The site on this target, an ACT domain-containing protein from Candidatus Altarchaeota, posed a mixed chemical problem. An exposed strand offered backbone groups in need of hydrogen-bond partners, while the helical surface beside it carried greasy side chains with charges close by. A binder had to cover the nonpolar parts without leaving polar groups buried and unpaired.

Target sequence: MKFTAVLKTESGDAQSVSKALQIDNVDMENFSIDTGAEKDTIVTKIEAEKINTLLSSLDDVIKCQMVAEDNIKKMKNSREVNF

Starting 94-residue minibinder: MDLEELMDELAEEAIAELDDDEDAKIVLGINIDDDDEEFSEEDEEKLINLLKSIGEKFYEYFKGGKFIFIIRYKGRNIVLVFNADKEKLKKLKQ

Co-folded model of the target and the binder:
Amino acid sequence: MKFTAVLKTESGDAQSVSKALQIDNVDMENFSIDTGAEKDTIVTKIEAEKINTLLSSLDDVIKCQMVAEDNIKKMKNSREVNF
Amino acid sequence: MDLEELMDELAEEAIAELDDDEDAKIVLGINIDDDDEEFSEEDEEKLINLLKSIGEKFYEYFKGGKFIFIIRYKGRNIVLVFNADKEKLKKLKQ
């Protein structure tokens, strides 16, 4: 049995957030995680042989995305100090 | 058309309905590729319950909104719409 998840989320800086998430990409025989960006959308694809592995990986991706989104906001605020 | 294209089309149709609301959007499509086993009504119920649990976590992270879950198994689509404001779950089968 093979499970494939496609998670699509909107982001204010999809390119920067997706690059941060790509650090956690995995390409194994029976498990993979691949994150990319298309315009304002982050797309994460996960393949697993078990549903619990798939759902656990989704939870980890969501947590990492929230951290990346917050960090990118902080970096943009520092740049916007240039008046 | 491959399975990824079909998943993208279904998710794109669901996103188009959400774009009218202009709320934050999360779309999760799960494709189940099983050559030998049947996906029973009990297995469907277990998966729906797991997706509800994930929807509650998404709500905490994204501060509400509409979430669309799509489960595809052996040519059947199940679309789940979770809306924190309305507390309704809509299931569509084809």

All structures and outcomes here were computed, with each predicted complex judged at its interface, and none was measured.

At the start, the binder's first strand paired with the target's backbone at K2, T4, V6 and K8. Its second helix lay against target L55, D59, I62 and M66, and its first helix supplied salt bridges. Each design was built on and compared with the reference, meaning the best design up to that point. Edits always refer to binder residues.

## Design 1: D8N+L28H+D33L

Binder D8 formed a salt bridge with target K8, L28 rested on target L7 and L58, and D33 paired backbones with target K2. The design ranked far worse than the start, with no reliable binding pose. Losing a charge pair and placing a polar ring among leucines were both plausible causes.

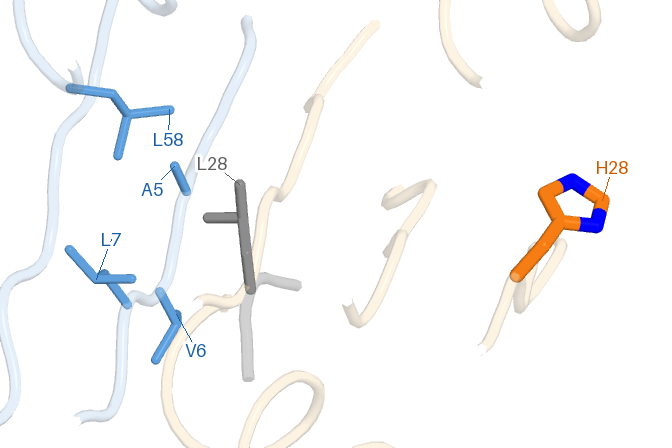
L28H near target A5, V6, L7 and L58, overlaid on the earlier pose, with the old side chain gray, the new one orange and target residues blue. These views use one predicted model apiece and draw its polar contacts as dashes; the text counts only contacts that most of the models share.

## Design 2: L50F

L50, on the binder's second helix, lay against target L55. With phenylalanine there, the design was expected to be a stronger binder, and it became the reference. F50 kept that contact and also reached target L58 and D59. The broader ring probably covered more of the helix's nonpolar face.

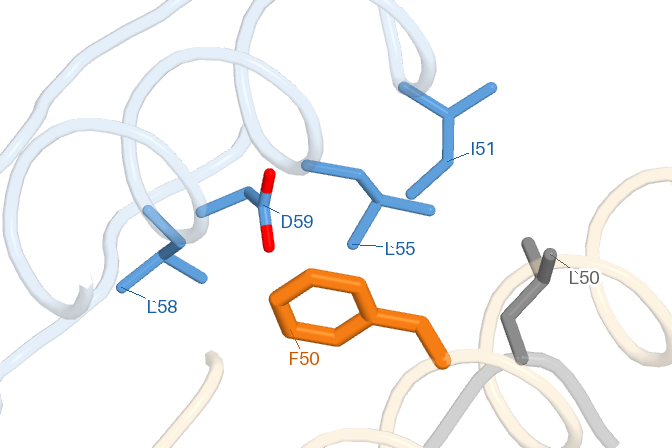
L50F beside target I51, L55, L58 and D59.

## Design 3: N31D+K57R+F58L+F62Q

Binder N31 paired backbones with target T4, and K57 bridged to target D59 while sitting near the like-charged K63. F58 contacted target I62 and M66, and F62 grazed target E10. This combination ranked far worse, and no dependable complex emerged. Removing two aromatic rings may have cost packing, though the edits could not be separated.

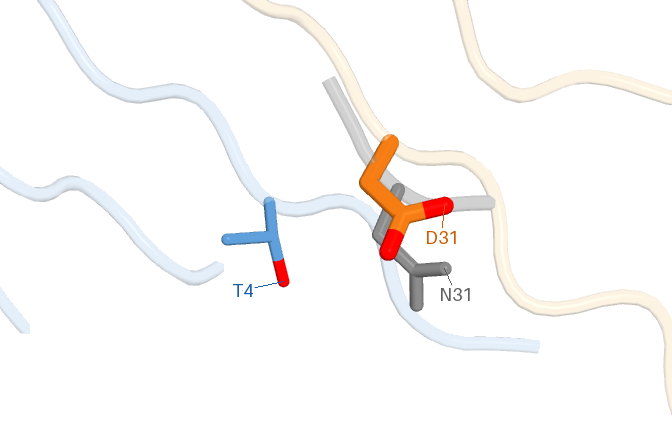
N31D next to target T4.

## Design 4: I30Y+E38F+K46M

Binder I30 lightly touched target T4, A5, L54 and L58, E38 brushed target M1, and K46 hydrogen-bonded to target N52. A much weaker binder was predicted, with its placement uncertain. Methionine could not replace the lysine's hydrogen bond, and tyrosine may have crowded the space between strand and helix.

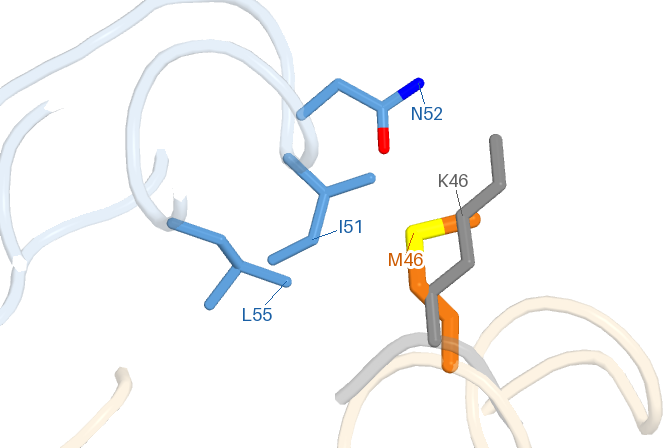
K46M near target I51, N52 and L55.

## Design 5: I26V+K57M

I26, on the binder's first strand, packed against target T9, while K57 sat between the attraction of target D59 and the repulsion of target K63. The pair ranked better and was carried forward.

V26 still met target T9, and M57 now lay along target K63. Binder F58 also reached target T9, and binder D33 and E37 gained backbone hydrogen bonds to target K2. Trading a salt bridge for neutral packing may have helped by removing the repulsion, but neither edit was tested alone.

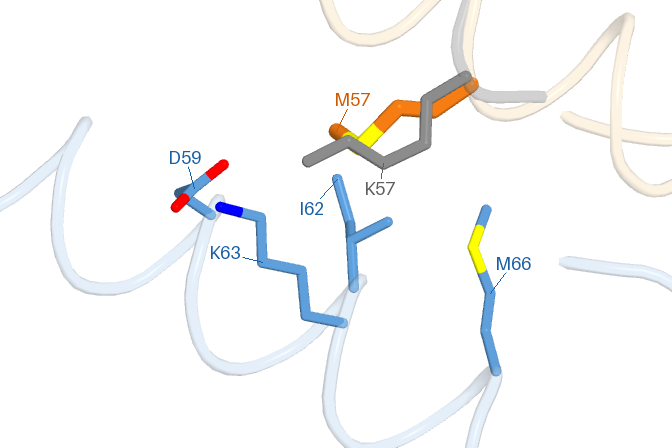
K57M among target D59, I62, K63 and M66.

## Design 6: L28Q+D33Y+D35Q

Binder L28 sat on target L7 and L58. In the loop, D33 hydrogen-bonded to and packed against target K2, and D35 formed a salt bridge with it. The result ranked far below the reference and lacked a trustworthy pose. As in design 1, position 28 turned polar while position 33 lost its acid, so either could have been responsible.

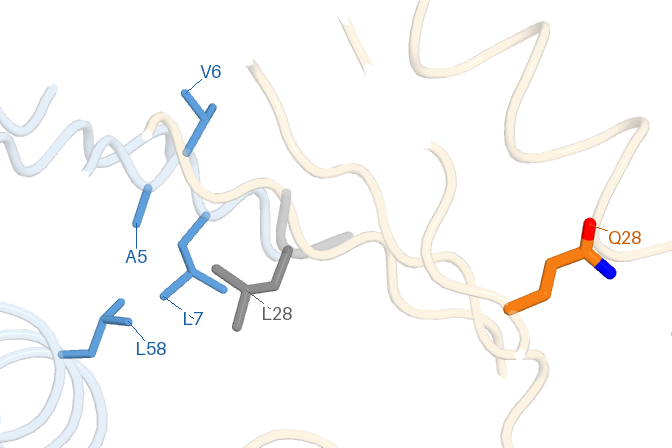
L28Q near target A5, V6, L7 and L58, overlaid on the earlier pose.

## Design 7: L47A

L47, on the binder's second helix, only skimmed target L55. The alanine version was expected to be a weaker binder. A47 still skimmed that leucine and binder I30 gained packing on target L58, but salt bridges from binder K25 to target E10 and binder D35 to target K2 disappeared, along with a D33 hydrogen bond. Local contacts did not explain this; the leucine may have supported the binder's own shape.

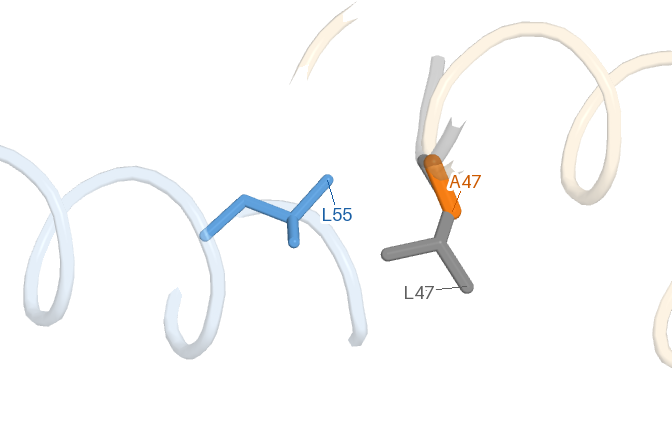
L47A beside target L55.

## Design 8: I30S+N31E+F50L+Y61N

Binder I30 made light contacts around target A5 and L58, and N31 paired with target T4. F50 covered target L55, L58 and D59, while Y61 lay on target M66 and E69. The design ranked far worse and could not be placed with confidence. It undid the gain of design 2 and shrank two other side chains, probably giving up too much nonpolar surface.

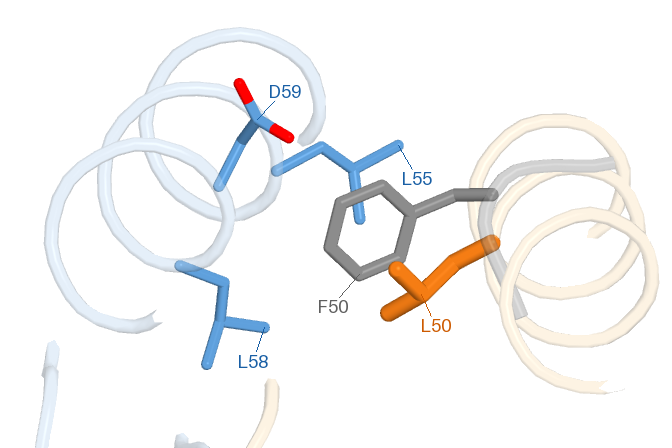
F50L near target L55, L58 and D59, overlaid on the earlier pose.

## Design 9: I32L+D43N+L47E+F50W

Binder I32 packed against target F3, D43 and L47 grazed target I51 and L55 respectively, and F50 spanned target L55, L58 and D59. These edits gave what was expected to be a far weaker binder, with no convincing pose. Glutamate beside a nonpolar patch was one suspect, and tryptophan's bulk another.

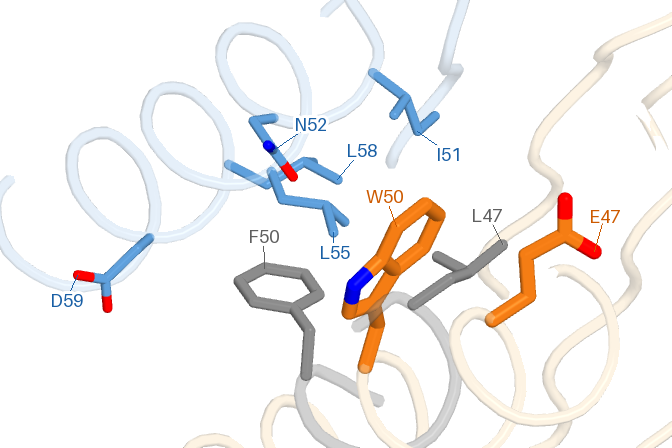
F50W and L47E facing target I51, N52, L55, L58 and D59.

## Design 10: L28V+E37Q+F50N

Binder L28 contacted target L7 and L58, E37 had a backbone hydrogen bond to target K2, and F50 covered target L55, L58 and D59. The ranking fell steeply. V28 kept both leucine contacts, but Q37 had no stable partner, N50 hardly reached target L55, and binder K46 lost its bond to target N52. Uncovering the helix patch seemed the likeliest cost.

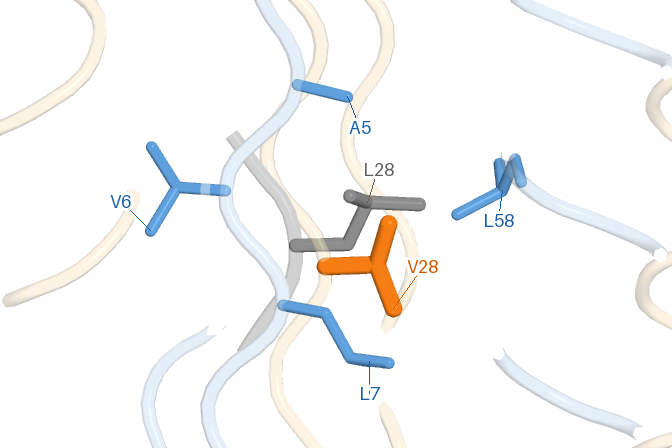
L28V near target A5, V6, L7 and L58.

## Design 11: K25Y+V27Q+F50W+F62H

Binder K25 held target E10 through both backbone pairing and a salt bridge, and F62 packed on that same glutamate. V27 paired with target K8, and F50 occupied its helix patch. This design ranked much worse.

The binder shifted. W50 kept the patch and added a hydrogen bond to target D59, and Q27 stayed paired. However, Y25 made only glancing contacts, H62 had no steady ones, and several loop contacts with target K2 vanished. Releasing target E10 may have outweighed the gains.

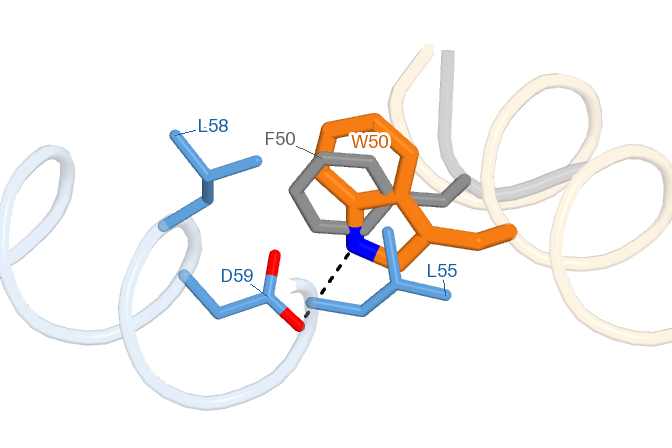
F50W against target L55, L58 and D59.

## Design 12: V26A+G29A+F62G+V81P

Binder V26 packed on target T9, G29 paired with target V6, and F62 rested on target E10. V81, in the third strand, had no lasting target contact. A weaker binder was expected from this set. A29 kept its backbone pairing, but A26 only brushed the target and G62 lost touch. Reduced packing was a likely cause, and proline may also have disturbed the binder's sheet.

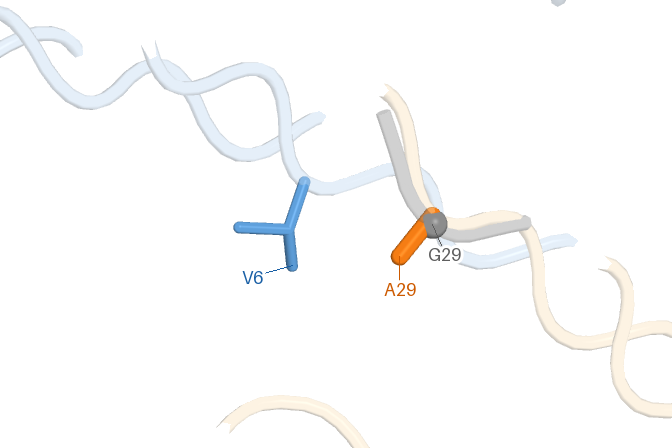
G29A opposite target V6.

## Design 13: N31L+L51F+Y61R

Binder N31 paired backbones with target T4, L51 had no steady partner on the target, and Y61 lay on target M66 and E69. The design ranked better and took over as the reference.

R61 formed a salt bridge with target E69 and a hydrogen bond to the backbone of target E10. L31 stayed paired, and F51 made no stable contact. Binder L3 and M7 gained packing on the target strand, although several loop bonds to target K2 were lost. A long cation suited this acidic edge, but the credit belonged to the three edits together.

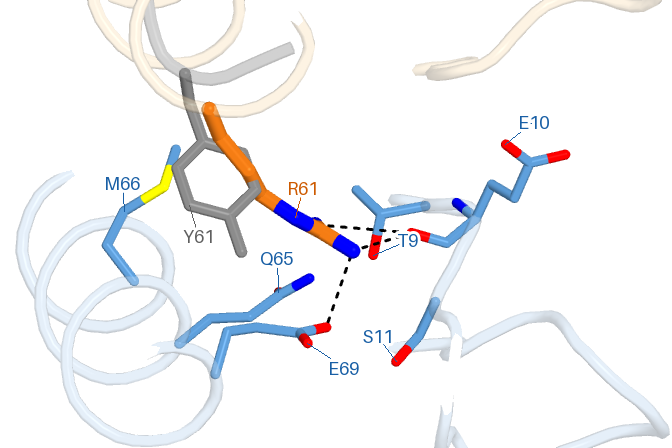
Y61R among target T9, E10, S11, Q65, M66 and E69.

## Design 14: D34E+L47I+K52A+Y59K

Binder D34 grazed target K2, and L47 now packed on target I51 and L55. Neither K52 nor Y59 contacted the target consistently. This version was expected to be a stronger binder, so all four edits were kept.

I47 packed only on target I51, and the other three had no steady target contact. Binder F39 gained packing on target F3, and F50 on target D59, while R61 lost its bond to target E10 and F58 its contact with target L7. The contacts offered no clear explanation.

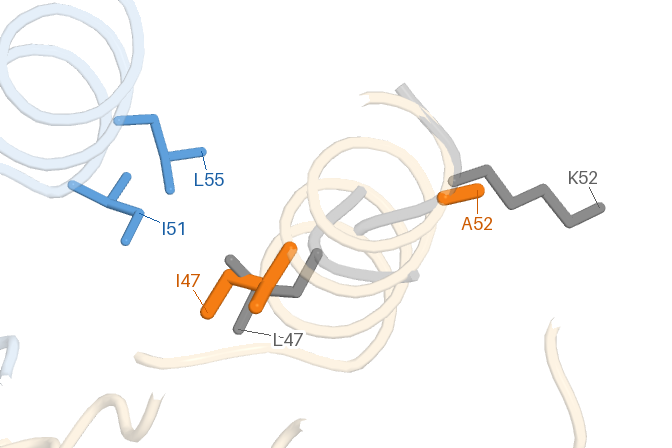
L47I and K52A, shown with target I51 and L55.

## Design 15: G29W+L31W+K46Q

Binder G29 and L31 paired backbones with target V6 and T4, while K46 hydrogen-bonded to target N52 and leaned on target L55. The outcome was a far worse ranking. Both tryptophans stayed paired and packed on their partners, and Q46 kept the lysine's contacts. Yet binder L3 and E4 lost packing on the target strand, suggesting that the big rings displaced the first helix.

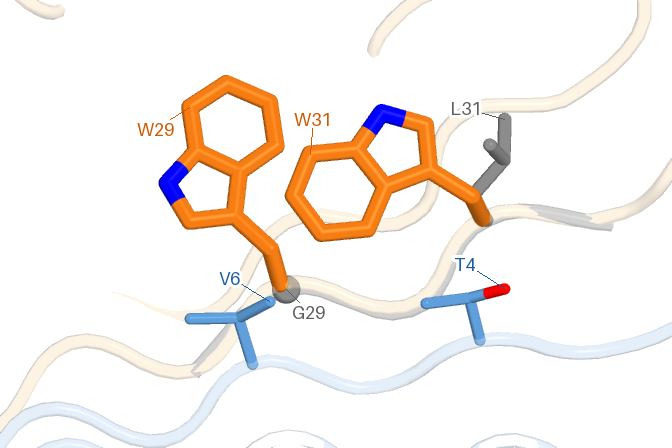
G29W and L31W across from target T4 and V6.

## Design 16: L28A+G29Q

Binder L28 lay on target L7 and L58, and G29 paired with target V6. The double edit was predicted to give a much weaker binder. The strand pairing slid by two residues: Q29 now bonded to target K8, and binder D33 to target T4. A28 made only faint contacts, and binder K25 lost its pairing with target E10. The leucine, the glycine or both had apparently helped fix the register.

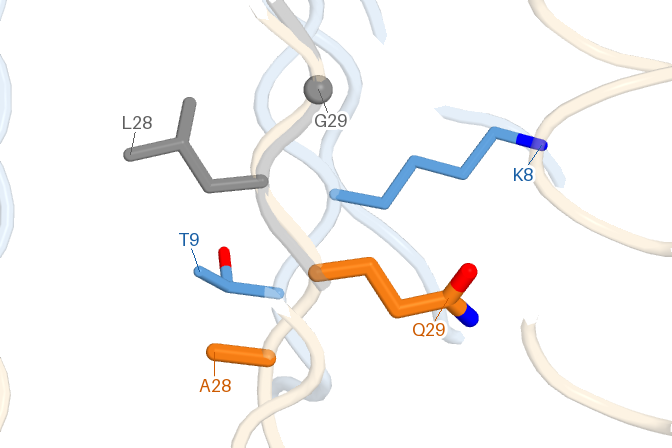
L28A and G29Q near target K8 and T9, with the old binder overlaid on the new pose.

## Design 17: F50I

Binder F50 spanned target L55, L58 and D59. Isoleucine in its place ranked worse. I50 reached only target L55, as the original leucine had, and binder F39 and M57 each lost a contact. Together with design 2, this suggested that the position needed the ring's reach as well as hydrophobicity.

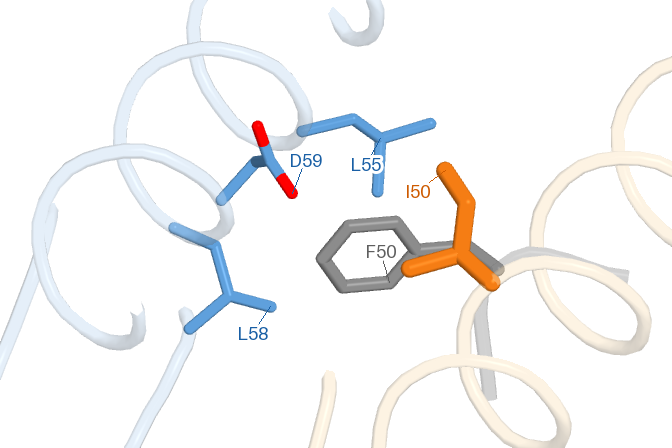
F50I beside target L55, L58 and D59.

## Design 18: V27N+L31M+F50N+F58Y

Binder V27 and L31 paired with target K8 and T4, F50 covered its helix patch, and F58 packed on target T9, I62 and M66. The design was expected to be a weaker binder. Both backbone pairings survived, and Y58 kept its packing while adding a hydrogen bond to target Q65. N50 touched target L55 and bonded to target D59 but missed target L58. The new polar bonds probably did not repay the lost nonpolar coverage.

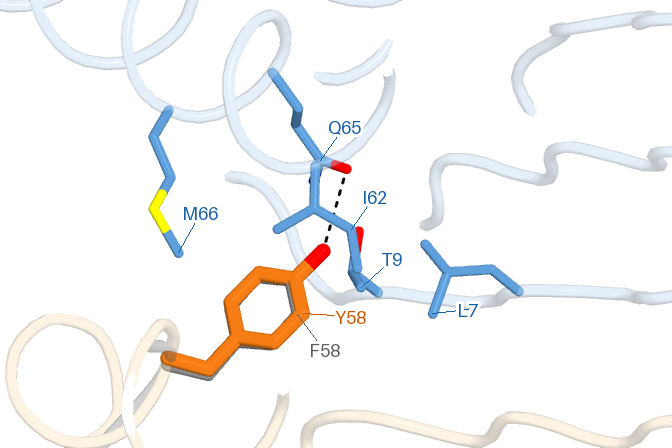
F58Y among target L7, T9, I62, Q65 and M66.

## What the predictions favored

Design 14 was the best overall. It ranked far better than the start, had a confidently predicted interface, and carried I26V+N31L+D34E+L47I+L50F+L51F+K52A+K57M+Y59K+Y61R.

Final sequence: MDLEELMDELAEEAIAELDDDEDAKVVLGILIDEDDEEFSEEDEEKIINFFASIGEMFKERFKGGKFIFIIRYKGRNIVLVFNADKEKLKKLKQ

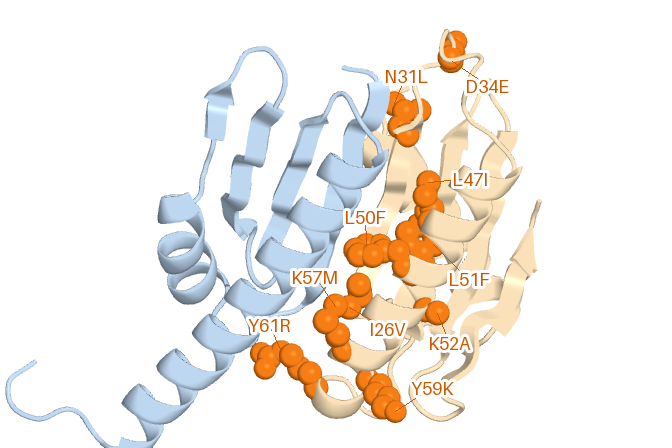
The final complex, with the target pale blue, the binder pale orange and side chains that differ from the start as orange spheres.

The predictions favored a strand held in register, with binder positions 25, 27, 29, 31 and 33 paired to target E10, K8, V6, T4 and K2. Between them, V26, L28, I30 and I32 supplied aliphatic packing. Glycine at 29 left room for the binder's first helix, as design 15 suggested.

Against the target helix, the clearest preference was phenylalanine at binder position 50, which beat both leucine and isoleucine in single edits. Position 47 favored a substantial aliphatic side chain over alanine, and M57 and F58 covered target I62 and M66. Charges sat around the rim, with binder D8, K25 and R61 meeting target K8, E10 and E69, and binder K46 hydrogen-bonding to target N52.

The changes to avoid, on evidence mostly from combined edits, were polar or small residues at binder positions 28 and 50, bulk at 29, and removal of the side chains that held target E10. Extra hydrogen bonds did not rescue designs that gave up packing elsewhere.